The target was a bacterial DUF6985 domain-containing protein.

Target sequence: MLHDIFGEITFDIGWKRETDISLFGKNYTVKLKIQAYFEEDGITQEQEKSYLAYREDEAGKLHAAEALLRSYSDAPTTRFCPKTLLFGRDGSCALLFDDVEEPEEGIAVCLLPEEKVVSQDEYL

Starting antibody Fv, numbered sequentially along each chain: VH: QVQLVESGGGVVQPGRSLRLSCAASGFTFSTYIMHWVRQAPGKGLEWVALIGDDGIEKYYSDSVKGRFTISRDNSKNTLYLQLKSLRPDDTAVYYCVGFKPPFYTGLRIHWGQGTLVTVSS VL: DIQMTQSPSSLSASIGDRVTITCRASRHINNALNWYQHKPGRAPKLLIYEKDKLQAGVPSRFSGSGSGTDFTFTISSLQPEDFATYYCQQTITRSSAFGGGTKVDIK

Predicted starting complex, target first:
């Protein structure tokens, strides 16, 4: 469907499209996912607001993610690979990474409402 | 170790009520959507009800709407199904199912072993 | 509500045979389709999710394919432990309807 805020998205276990981000001077194509369990659940106002907040200061949000990753690991660019920018039903926002040192777990870098690093198992 | 254990099944007369429980362990229950799925003897799988991870959104199949109530207590890691006005065609094995969509990792789904409800005179 | 039409309702096959089961949705459901194996006295077991993604620990002889409304489940070489009933399930709506099931009997 064509969404006024998110653009062209499809429902496939949540709403999704691709987006590009820059981390540590390198460009990545990641999934933009808007959490929903079923198609008829739609998109919440909280998800719309948090996406607009993210987009308004995307560079600042990604800079914060870099800082969090540096505090978490001495070699973040070789350890972590970004895969998904996720918007939760409540308006939370996190960037999800593969972790070569914890391949079954991965990490989530939370950006909204607060900045922190957690395991993906705990976040999701 | 992940476990879902259903209880509360039994033999009851038509028009009576039962309450099914499902005790969860080994995973973060409060982050899962929970379902009840049933299988009548000699029949296929039928979705019955679902409840959102925070317990607010609840949905029912047309066959049970108005008679069954799904609920959860995240502090006790327990899912419930209240079955009222039972009919013979509610006779089935009732499965507790936990579902967490694969937003990044593989699908996380857990099934209990089921509890038998028999509705007969 | 989305109707899921699964065929055949039953089949018999020999060990080593290629088995194909189909599932048709009454509307486009994108990739939101699961395949389950169900043996008597046991809980259903997820084999395939999102149409064609193999669940961890599931043997590679199981596969899924399809498009929007028409989906196929394949066992490439039937083994004795594959005697079971198989179900498709659409997961795009809350009602999450199952197909009618396919009983696979092994000679």
């Amino acid at each position: 469907m064509l969404h006024d805020i998110f653009g062209e998205i499809t429902f496939d276990i949540g709403w999704k499209r691709e987006t590009d981000i820059s981390l540590f001077g390198k460009n990545y194509t990641v999934k933009l996912k808007i959490q929903a369990y079923f198609e008829e659940d739609g998109i919440t106002q909280e998800q719309e607001k948090s996406y607009l907040a993210y987009r308004e200061d995307e560079a600042g949000k990604l800079h914060a993610a870099e800082a969090l990753l540096r505090s978490y690991s001495d070699a973040p660019t070789t350890r972590f690979c970004p895969k998904t920018l996720l918007f939760g039903r409540d308006g939370s926002c996190a960037l999800l990474f593969d972790d070569v040192e914890e391949p079954e777990e991965g990490i989530a870098v939370c950006l909204l409402p607060e900045e922190k690093v957690v395991s993906q198992d705990e976040y999701l | 170790q992940v476990q879902l254990v259903e209880s509360g099944g039994g033999v009851v007369q038509p028009g009576r009520s039962l309450r099914l429980s499902c005790a969860a362990s080994g995973f973060t229950f409060s982050t899962y959507i929970m379902h009840w799925v049933r299988q009548a003897p000699g029949k296929g799988l039928e979705w019955v009800a679902l409840i959102g991870d925070d317990g607010i959104e609840k949905y029912y199949s047309d066959s049970v709407k108005g008679r069954f109530t799904i609920s959860r207590d995240n502090s006790k890691n327990t899912l419930y199904l209240q079955l009222k006005s039972l009919r013979p065609d509610d006779t089935a094995v009732y499965y507790c199912v936990g579902f967490k969509p694969p937003f990044y990792t593989g699908l996380r789904i857990h099934w209990g072993q089921g509890t038998l409800v028999t509705v007969s005179s | 509500d989305i109707q899921m039409t699964q065929s055949p309702s039953s089949l018999s096959a020999s060990i080593g045979d290629r088995v194909t089961i189909t599932c048709r949705a009454s509307r486009h459901i994108n990739n939101a389709l699961n395949w389950y194996q169900h043996k008597p006295g046991r809980a259903p077991k997820l084999l395939i999710y999102e149409k064609d993604k193999l669940q961890a620990g599931v043997p590679s002889r199981f596969s899924g394919s399809g498009s929007g409304t028409d989906f196929t489940f394949t066992i490439s070489s039937l083994q004795p432990e594959d005697f079971a009933t198989y179900y498709c399930q659409q997961t795009i709506t809350r009602s999450s309807a199952f197909g009618g099931g396919t009983k696979v009997d092994i000679k």

All structures here were predicted, and every verdict on binding was computed from them rather than measured.

The first candidate combined VH D53T with VL A32V and R94H. VH Asp53 had hydrogen-bonded to target Tyr37, while VL Ala32 had no lasting partner. VL Arg94 had rested against target Phe38, hydrogen-bonded to Glu40 and formed salt bridges with Glu40 and Asp41. The candidate greatly underperformed the starting design in silico, so that design remained the incumbent. No reliable binding arrangement emerged. Removing a positive charge from an acidic patch was a plausible cause, though the three effects could not be separated.

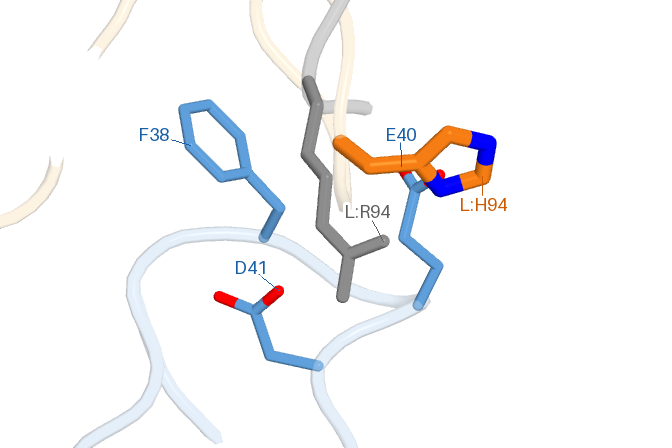
VL R94H is overlaid on the earlier design's pose near target Phe38, Glu40 and Asp41, with the old side chain gray, the new one orange and target residues blue. The close-ups each come from a single predicted structure, whose polar contacts are dashed; only those that persist from model to model count as bonds in the text.

Next came VH T105P with VL N31D and S96D. VH Thr105 had made no consistent contact, VL Asn31 had hydrogen-bonded to target Asp12, and VL Ser96 had grazed target Phe38. By the model, this candidate was less likely to bind, and it was dropped. Its placement was uncertain, but VL Asp31 may have repelled target Asp12, and proline may have constrained the CDR-H3 loop.

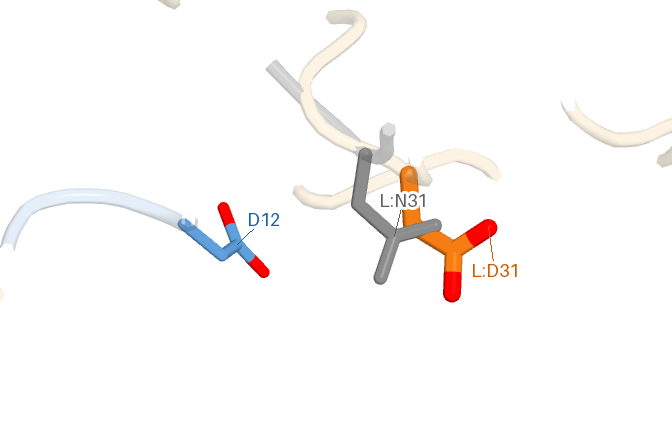
VL N31D is shown beside target Asp12.

VH P101I and Y104G changed CDR-H3 at two sites. VH Pro101 had lain against target Tyr37, and VH Tyr104 had contacted target Lys83, Leu96 and Gln120 while hydrogen-bonding to Asp98. The pair roughly matched the incumbent in silico and was not adopted. Glycine gave up the tyrosine's contacts, but VH Ile101 reached both Ile13 and Tyr37 of the target, and VH Phe103 picked up target Lys33 and Leu86. These gains may have offset the loss.

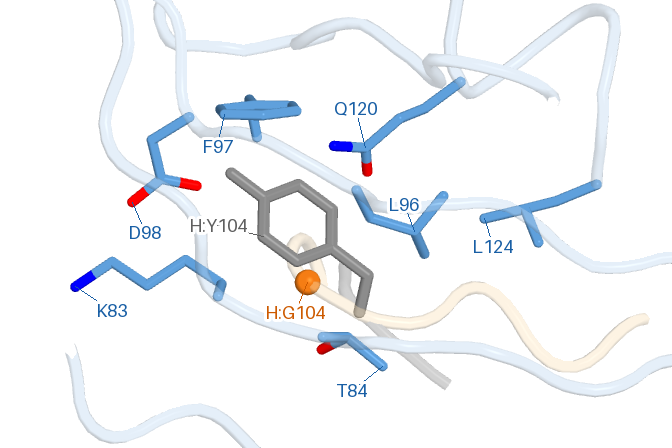
VH Y104G is shown with target residues including Lys83, Leu96, Asp98 and Gln120.

A single substitution, VH I33T, altered a CDR-H1 residue that had leaned on target Tyr37. It underperformed in silico and was set aside. The model found no dependable placement for it. Threonine is smaller and more polar than isoleucine, so it probably offered a poorer surface for the aromatic ring.

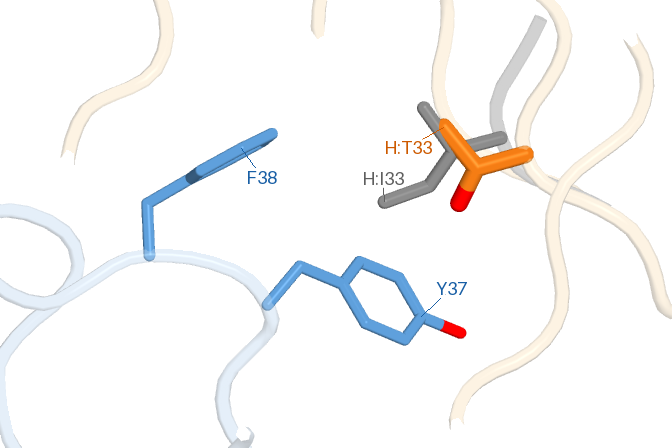
VH I33T is shown near target Tyr37 and Phe38.

In CDR-L3, VL I92Y replaced an isoleucine that had touched target Phe11 and Glu39 and shared a backbone-to-backbone hydrogen bond with the latter. Predicted binding was essentially unchanged, and the incumbent stayed. Tyrosine preserved all of these interactions, with some reshuffling of contacts elsewhere. The site apparently had room for a ring but gained little from it.

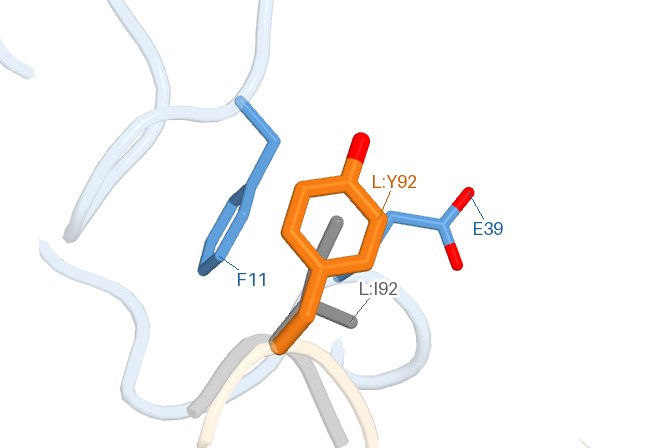
VL I92Y is shown with target Phe11 and Glu39.

The sixth candidate carried VH I33V, F103L and R108Y. VH Ile33 had contacted target Tyr37, VH Phe103 had nestled among target Ile13, Gln35 and Tyr37, and VH Arg108 had formed a salt bridge with target Asp121. The model judged it much less likely to bind, and it was discarded. It could not be positioned with confidence. Trimming two hydrophobic side chains while removing a charge pair may have cost too much support at once.

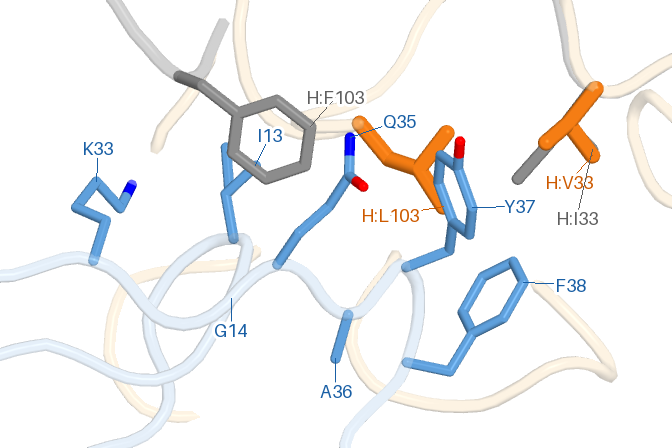
VH F103L and I33V are overlaid on the earlier pose near target Ile13, Gln35, Tyr37 and Phe38.

VL I92L and R94Y were then tried together. VL Ile92 had engaged target Phe11 and Glu39, and VL Arg94 had held target Phe38, Glu40 and Asp41. This pair underperformed by a wide margin in silico and was not kept. No trustworthy complex was predicted. As with histidine earlier, tyrosine could not supply arginine's salt bridges, which suggested a shared cause, although neither candidate changed VL Arg94 alone.

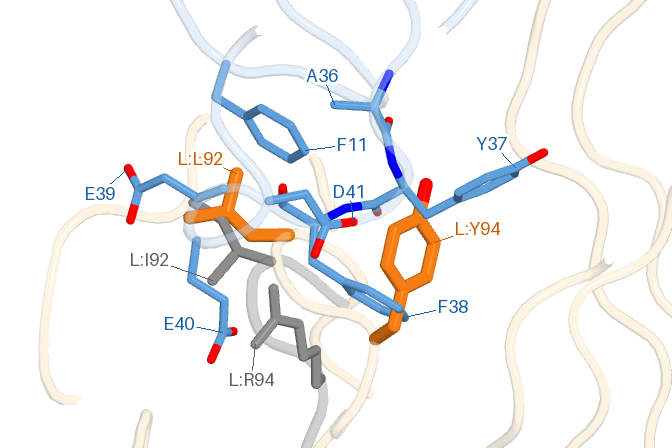
VL R94Y and I92L are overlaid on the earlier pose near target Phe11, Phe38, Glu39, Glu40 and Asp41.

VL R27N exchanged a CDR-L1 arginine that had formed a salt bridge with target Glu39. On its own, it made binding far less likely by the model, so arginine stayed. The prediction settled on no clear arrangement. Asparagine is short and neutral, and the result suggested that a long, positive side chain mattered beside this acidic stretch.

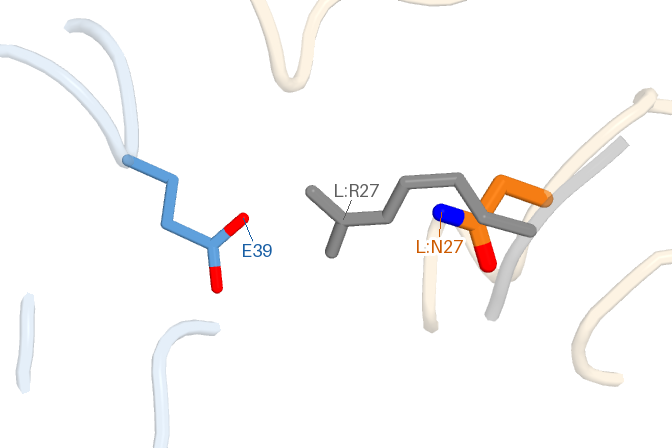
VL R27N is shown beside target Glu39.

In the same loop, VL A32N replaced the alanine that had lacked a steady target contact. The candidate outperformed the starting design in silico and became the incumbent. VL Asn32 hydrogen-bonded to the backbone of target Phe11 and Ile13 and also rested against Phe11, while several CDR-H3 contacts shifted. Its short amide seemed well placed to satisfy backbone groups to which alanine's methyl could not bond.

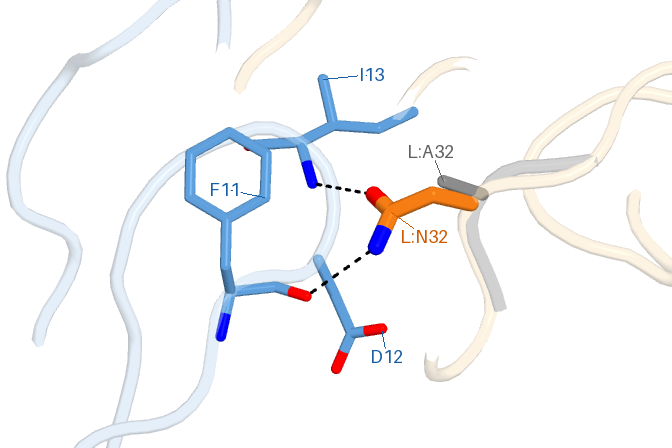
VL A32N is shown with target Phe11, Asp12 and Ile13.

With VL Asn32 carried forward, VH K100Y and F103K were introduced. VH Lys100 had hydrogen-bonded to the backbone of target Leu124, and VH Phe103 had contacted target Lys33, Gln35 and Leu86. In silico, the pair underperformed heavily and was rejected. Its binding geometry was unresolved. Lysine at VH 103 may have brought a positive charge too near target Lys33 while sacrificing aromatic packing, though the change at VH 100 could also have contributed.

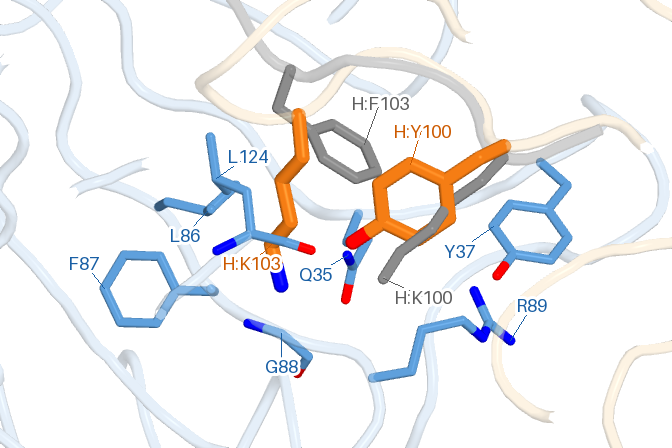
VH F103K and K100Y are overlaid on the earlier pose near target Gln35, Tyr37, Leu86 and Leu124.

VL T93D changed a CDR-L3 threonine that had sat against target Glu40. The resulting design was less likely to bind, by the model, and threonine was retained. The new aspartate lay close to the same glutamate, making repulsion between the two negative charges the likely explanation.

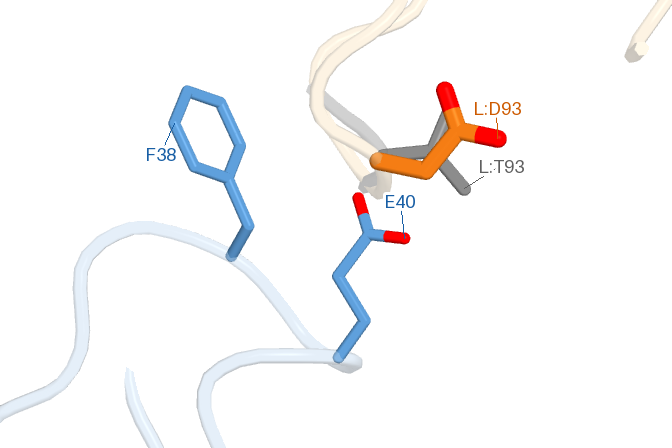
VL T93D is shown near target Phe38 and Glu40.

Another candidate brought together VH G52R, P102L and L107I. Neither VH Gly52 nor VH Leu107 had held a persistent contact, and VH Pro102 had only brushed target Ile13. It greatly outperformed the incumbent in silico, and all three substitutions were carried forward. VH Arg52, in CDR-H2, formed a salt bridge with target Asp41 despite lying near target Arg89. VH Ile107 packed against target Ile13, while VH Leu102 skimmed target Leu124. The added charge pair and hydrophobic contact were both plausible contributors, but neither was tested alone.

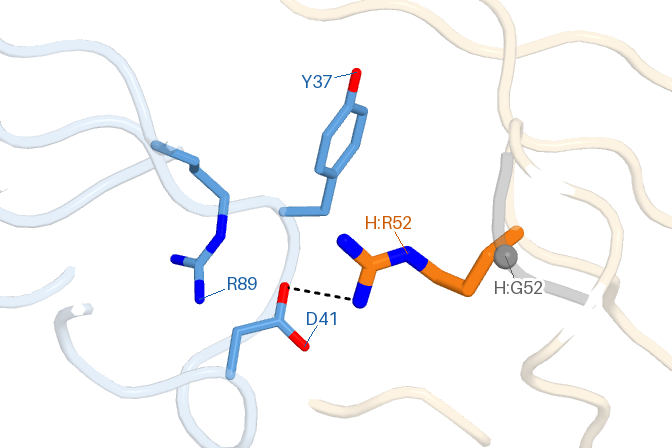
VH G52R is shown with target Tyr37, Asp41 and Arg89.

On this new incumbent, VL I92P was paired with S96Y. VL Ile92 had contacted target Phe11 and bonded to the backbone of Glu39, whereas VL Ser96 had scarcely reached target Phe38. Binding became much less likely by the model, and neither substitution was kept. No convincing placement was found. Proline lacks the backbone amide hydrogen of isoleucine or tyrosine and restricts loop shape, so it may have disrupted that bond. The bulky VL Tyr96 might also have crowded the interface.

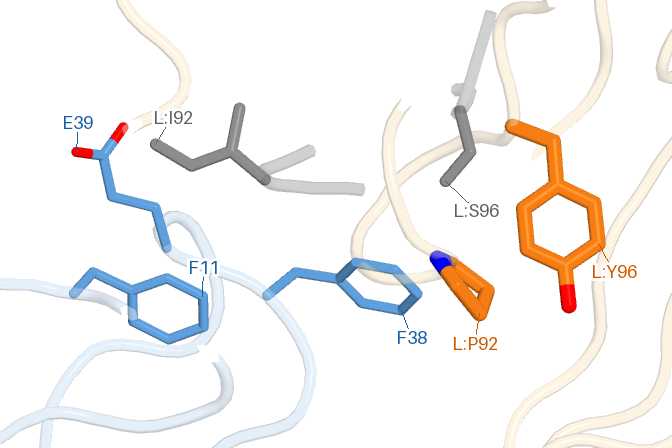
VL I92P and S96Y are overlaid on the earlier pose near target Phe11, Phe38 and Glu39.

VH P101Q, L102T and Y104D followed. VH Pro101 had touched target Ile13 and Tyr37, VH Leu102 had grazed target Leu124, and VH Tyr104 had contacted target Lys83, Leu96 and Gln120 and bonded to Asp98. The candidate performed about level with the incumbent in silico and did not replace it. VH Gln101 kept proline's contacts and added hydrogen bonds to target Tyr37 and the Ala36 backbone. VH Thr102 remained peripheral, and VH Asp104 only brushed target Leu96. Gains at one site may have balanced losses at another.

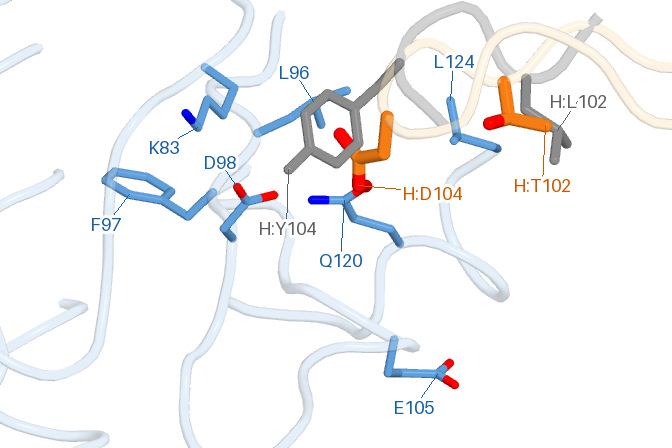
VH Y104D and L102T are shown with target residues including Lys83, Leu96, Asp98 and Leu124.

The next pair was VH R52E and VL N32Q. VH Arg52 had formed the salt bridge to target Asp41, and VL Asn32 had bonded to the backbone of target Phe11 and Ile13. The candidate underperformed severely in silico, leaving the incumbent in place. VH Glu52 set a negative charge beside target Asp41, while VL Gln32 touched target Phe11, Asp12 and Ile13 without the backbone bonds. Repulsion and an overlong amide could each have been responsible.

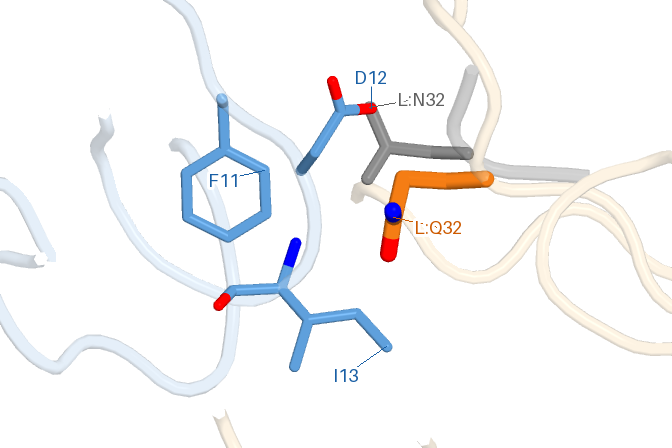
VL N32Q is shown with target Phe11, Asp12 and Ile13.

VH I107F was tested with VL N30L. VH Ile107 had rested on target Ile13, and VL Asn30 had hydrogen-bonded to the backbone of target Phe11. The model rated this combination less likely to bind, and it was dropped. VH Phe107 still contacted target Ile13, but VL Leu30 offered only nonpolar contact with target Phe11, and VH Tyr104 lost its bond to target Asp98. The added hydrophobic bulk apparently did not repay the lost hydrogen bonds.

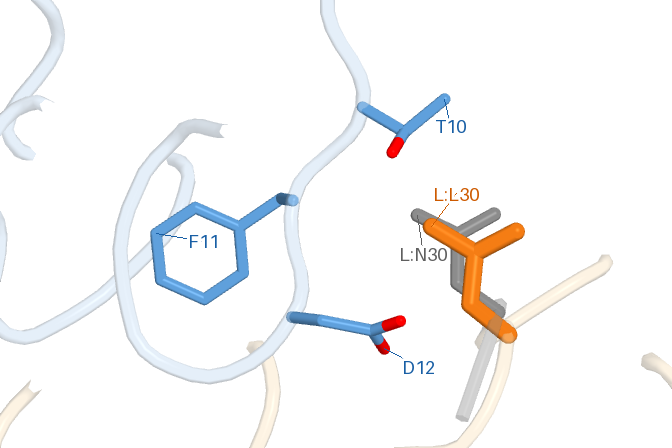
VL N30L is shown near target Thr10, Phe11 and Asp12.

VH P101Q then reappeared alongside VH Y104Q. As before, VH Pro101 had touched target Ile13 and Tyr37, and VH Tyr104 had engaged target Lys83, Leu96, Asp98 and Gln120. This candidate outperformed the incumbent in silico and replaced it. VH Gln101 retained the packing and bonded to the backbone of target Ala36. VH Gln104 kept contact with target Lys83 and Leu96 and hydrogen-bonded to Asp98 and the Phe97 backbone. Glutamine at VH 104, longer than aspartate and uncharged, may have suited that surface better, although the earlier aspartate candidate also differed at VH 102.

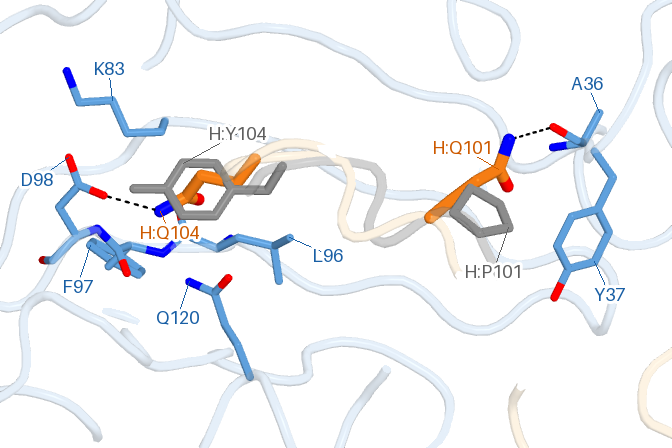
VH Y104Q and P101Q are shown with target residues including Ala36, Tyr37, Lys83, Leu96, Phe97 and Asp98.

That design was the best overall and, by the model, far more likely to bind than the starting Fv. It carried VH G52R, P101Q, P102L, Y104Q and L107I together with VL A32N, and its interface was predicted with confidence.

Final design: VH: QVQLVESGGGVVQPGRSLRLSCAASGFTFSTYIMHWVRQAPGKGLEWVALIRDDGIEKYYSDSVKGRFTISRDNSKNTLYLQLKSLRPDDTAVYYCVGFKQLFQTGIRIHWGQGTLVTVSS VL: DIQMTQSPSSLSASIGDRVTITCRASRHINNNLNWYQHKPGRAPKLLIYEKDKLQAGVPSRFSGSGSGTDFTFTISSLQPEDFATYYCQQTITRSSAFGGGTKVDIK

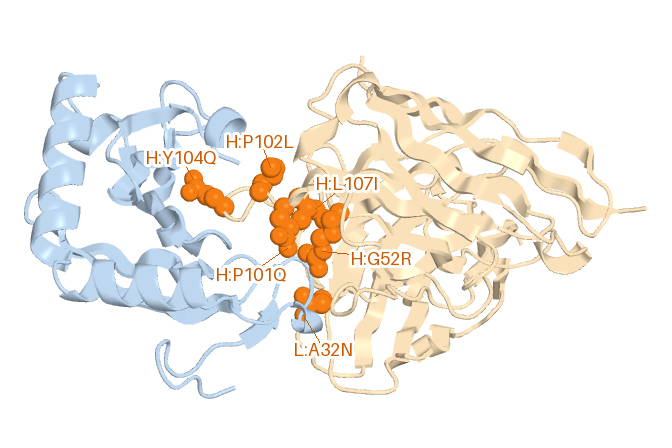
The whole final complex is shown with the target pale blue, the binder pale orange and the side chains that differ from the start as orange spheres.

Taken together, the predictions favored positive charge facing the target's acidic run, with VL Arg27 at Glu39, VL Arg94 at Glu40 and Asp41, and VH Arg52 at Asp41. They also favored neutral amides of suitable length against the target backbone: asparagine at VL 30 and 32 along the loop from Phe11 to Ile13, and glutamine at VH 101 and 104 for Ala36 and Phe97. Hydrophobic side chains completed the interface, with VH Ile33 on target Tyr37 and Phe38, VH Phe103 on target Gln35, Leu86 and Leu124, VH Ile107 on target Ile13, and isoleucine or tyrosine at VL 92 on target Phe11.

Single substitutions gave the clearest support for VL Arg27, VL Asn32 and VH Ile33. The predictions argued against placing acidic side chains beside the target's own acids and, with less certainty because the changes came in groups, against replacing VL Arg94 or VH Phe103, lengthening VL Asn32, or putting proline at VL 92.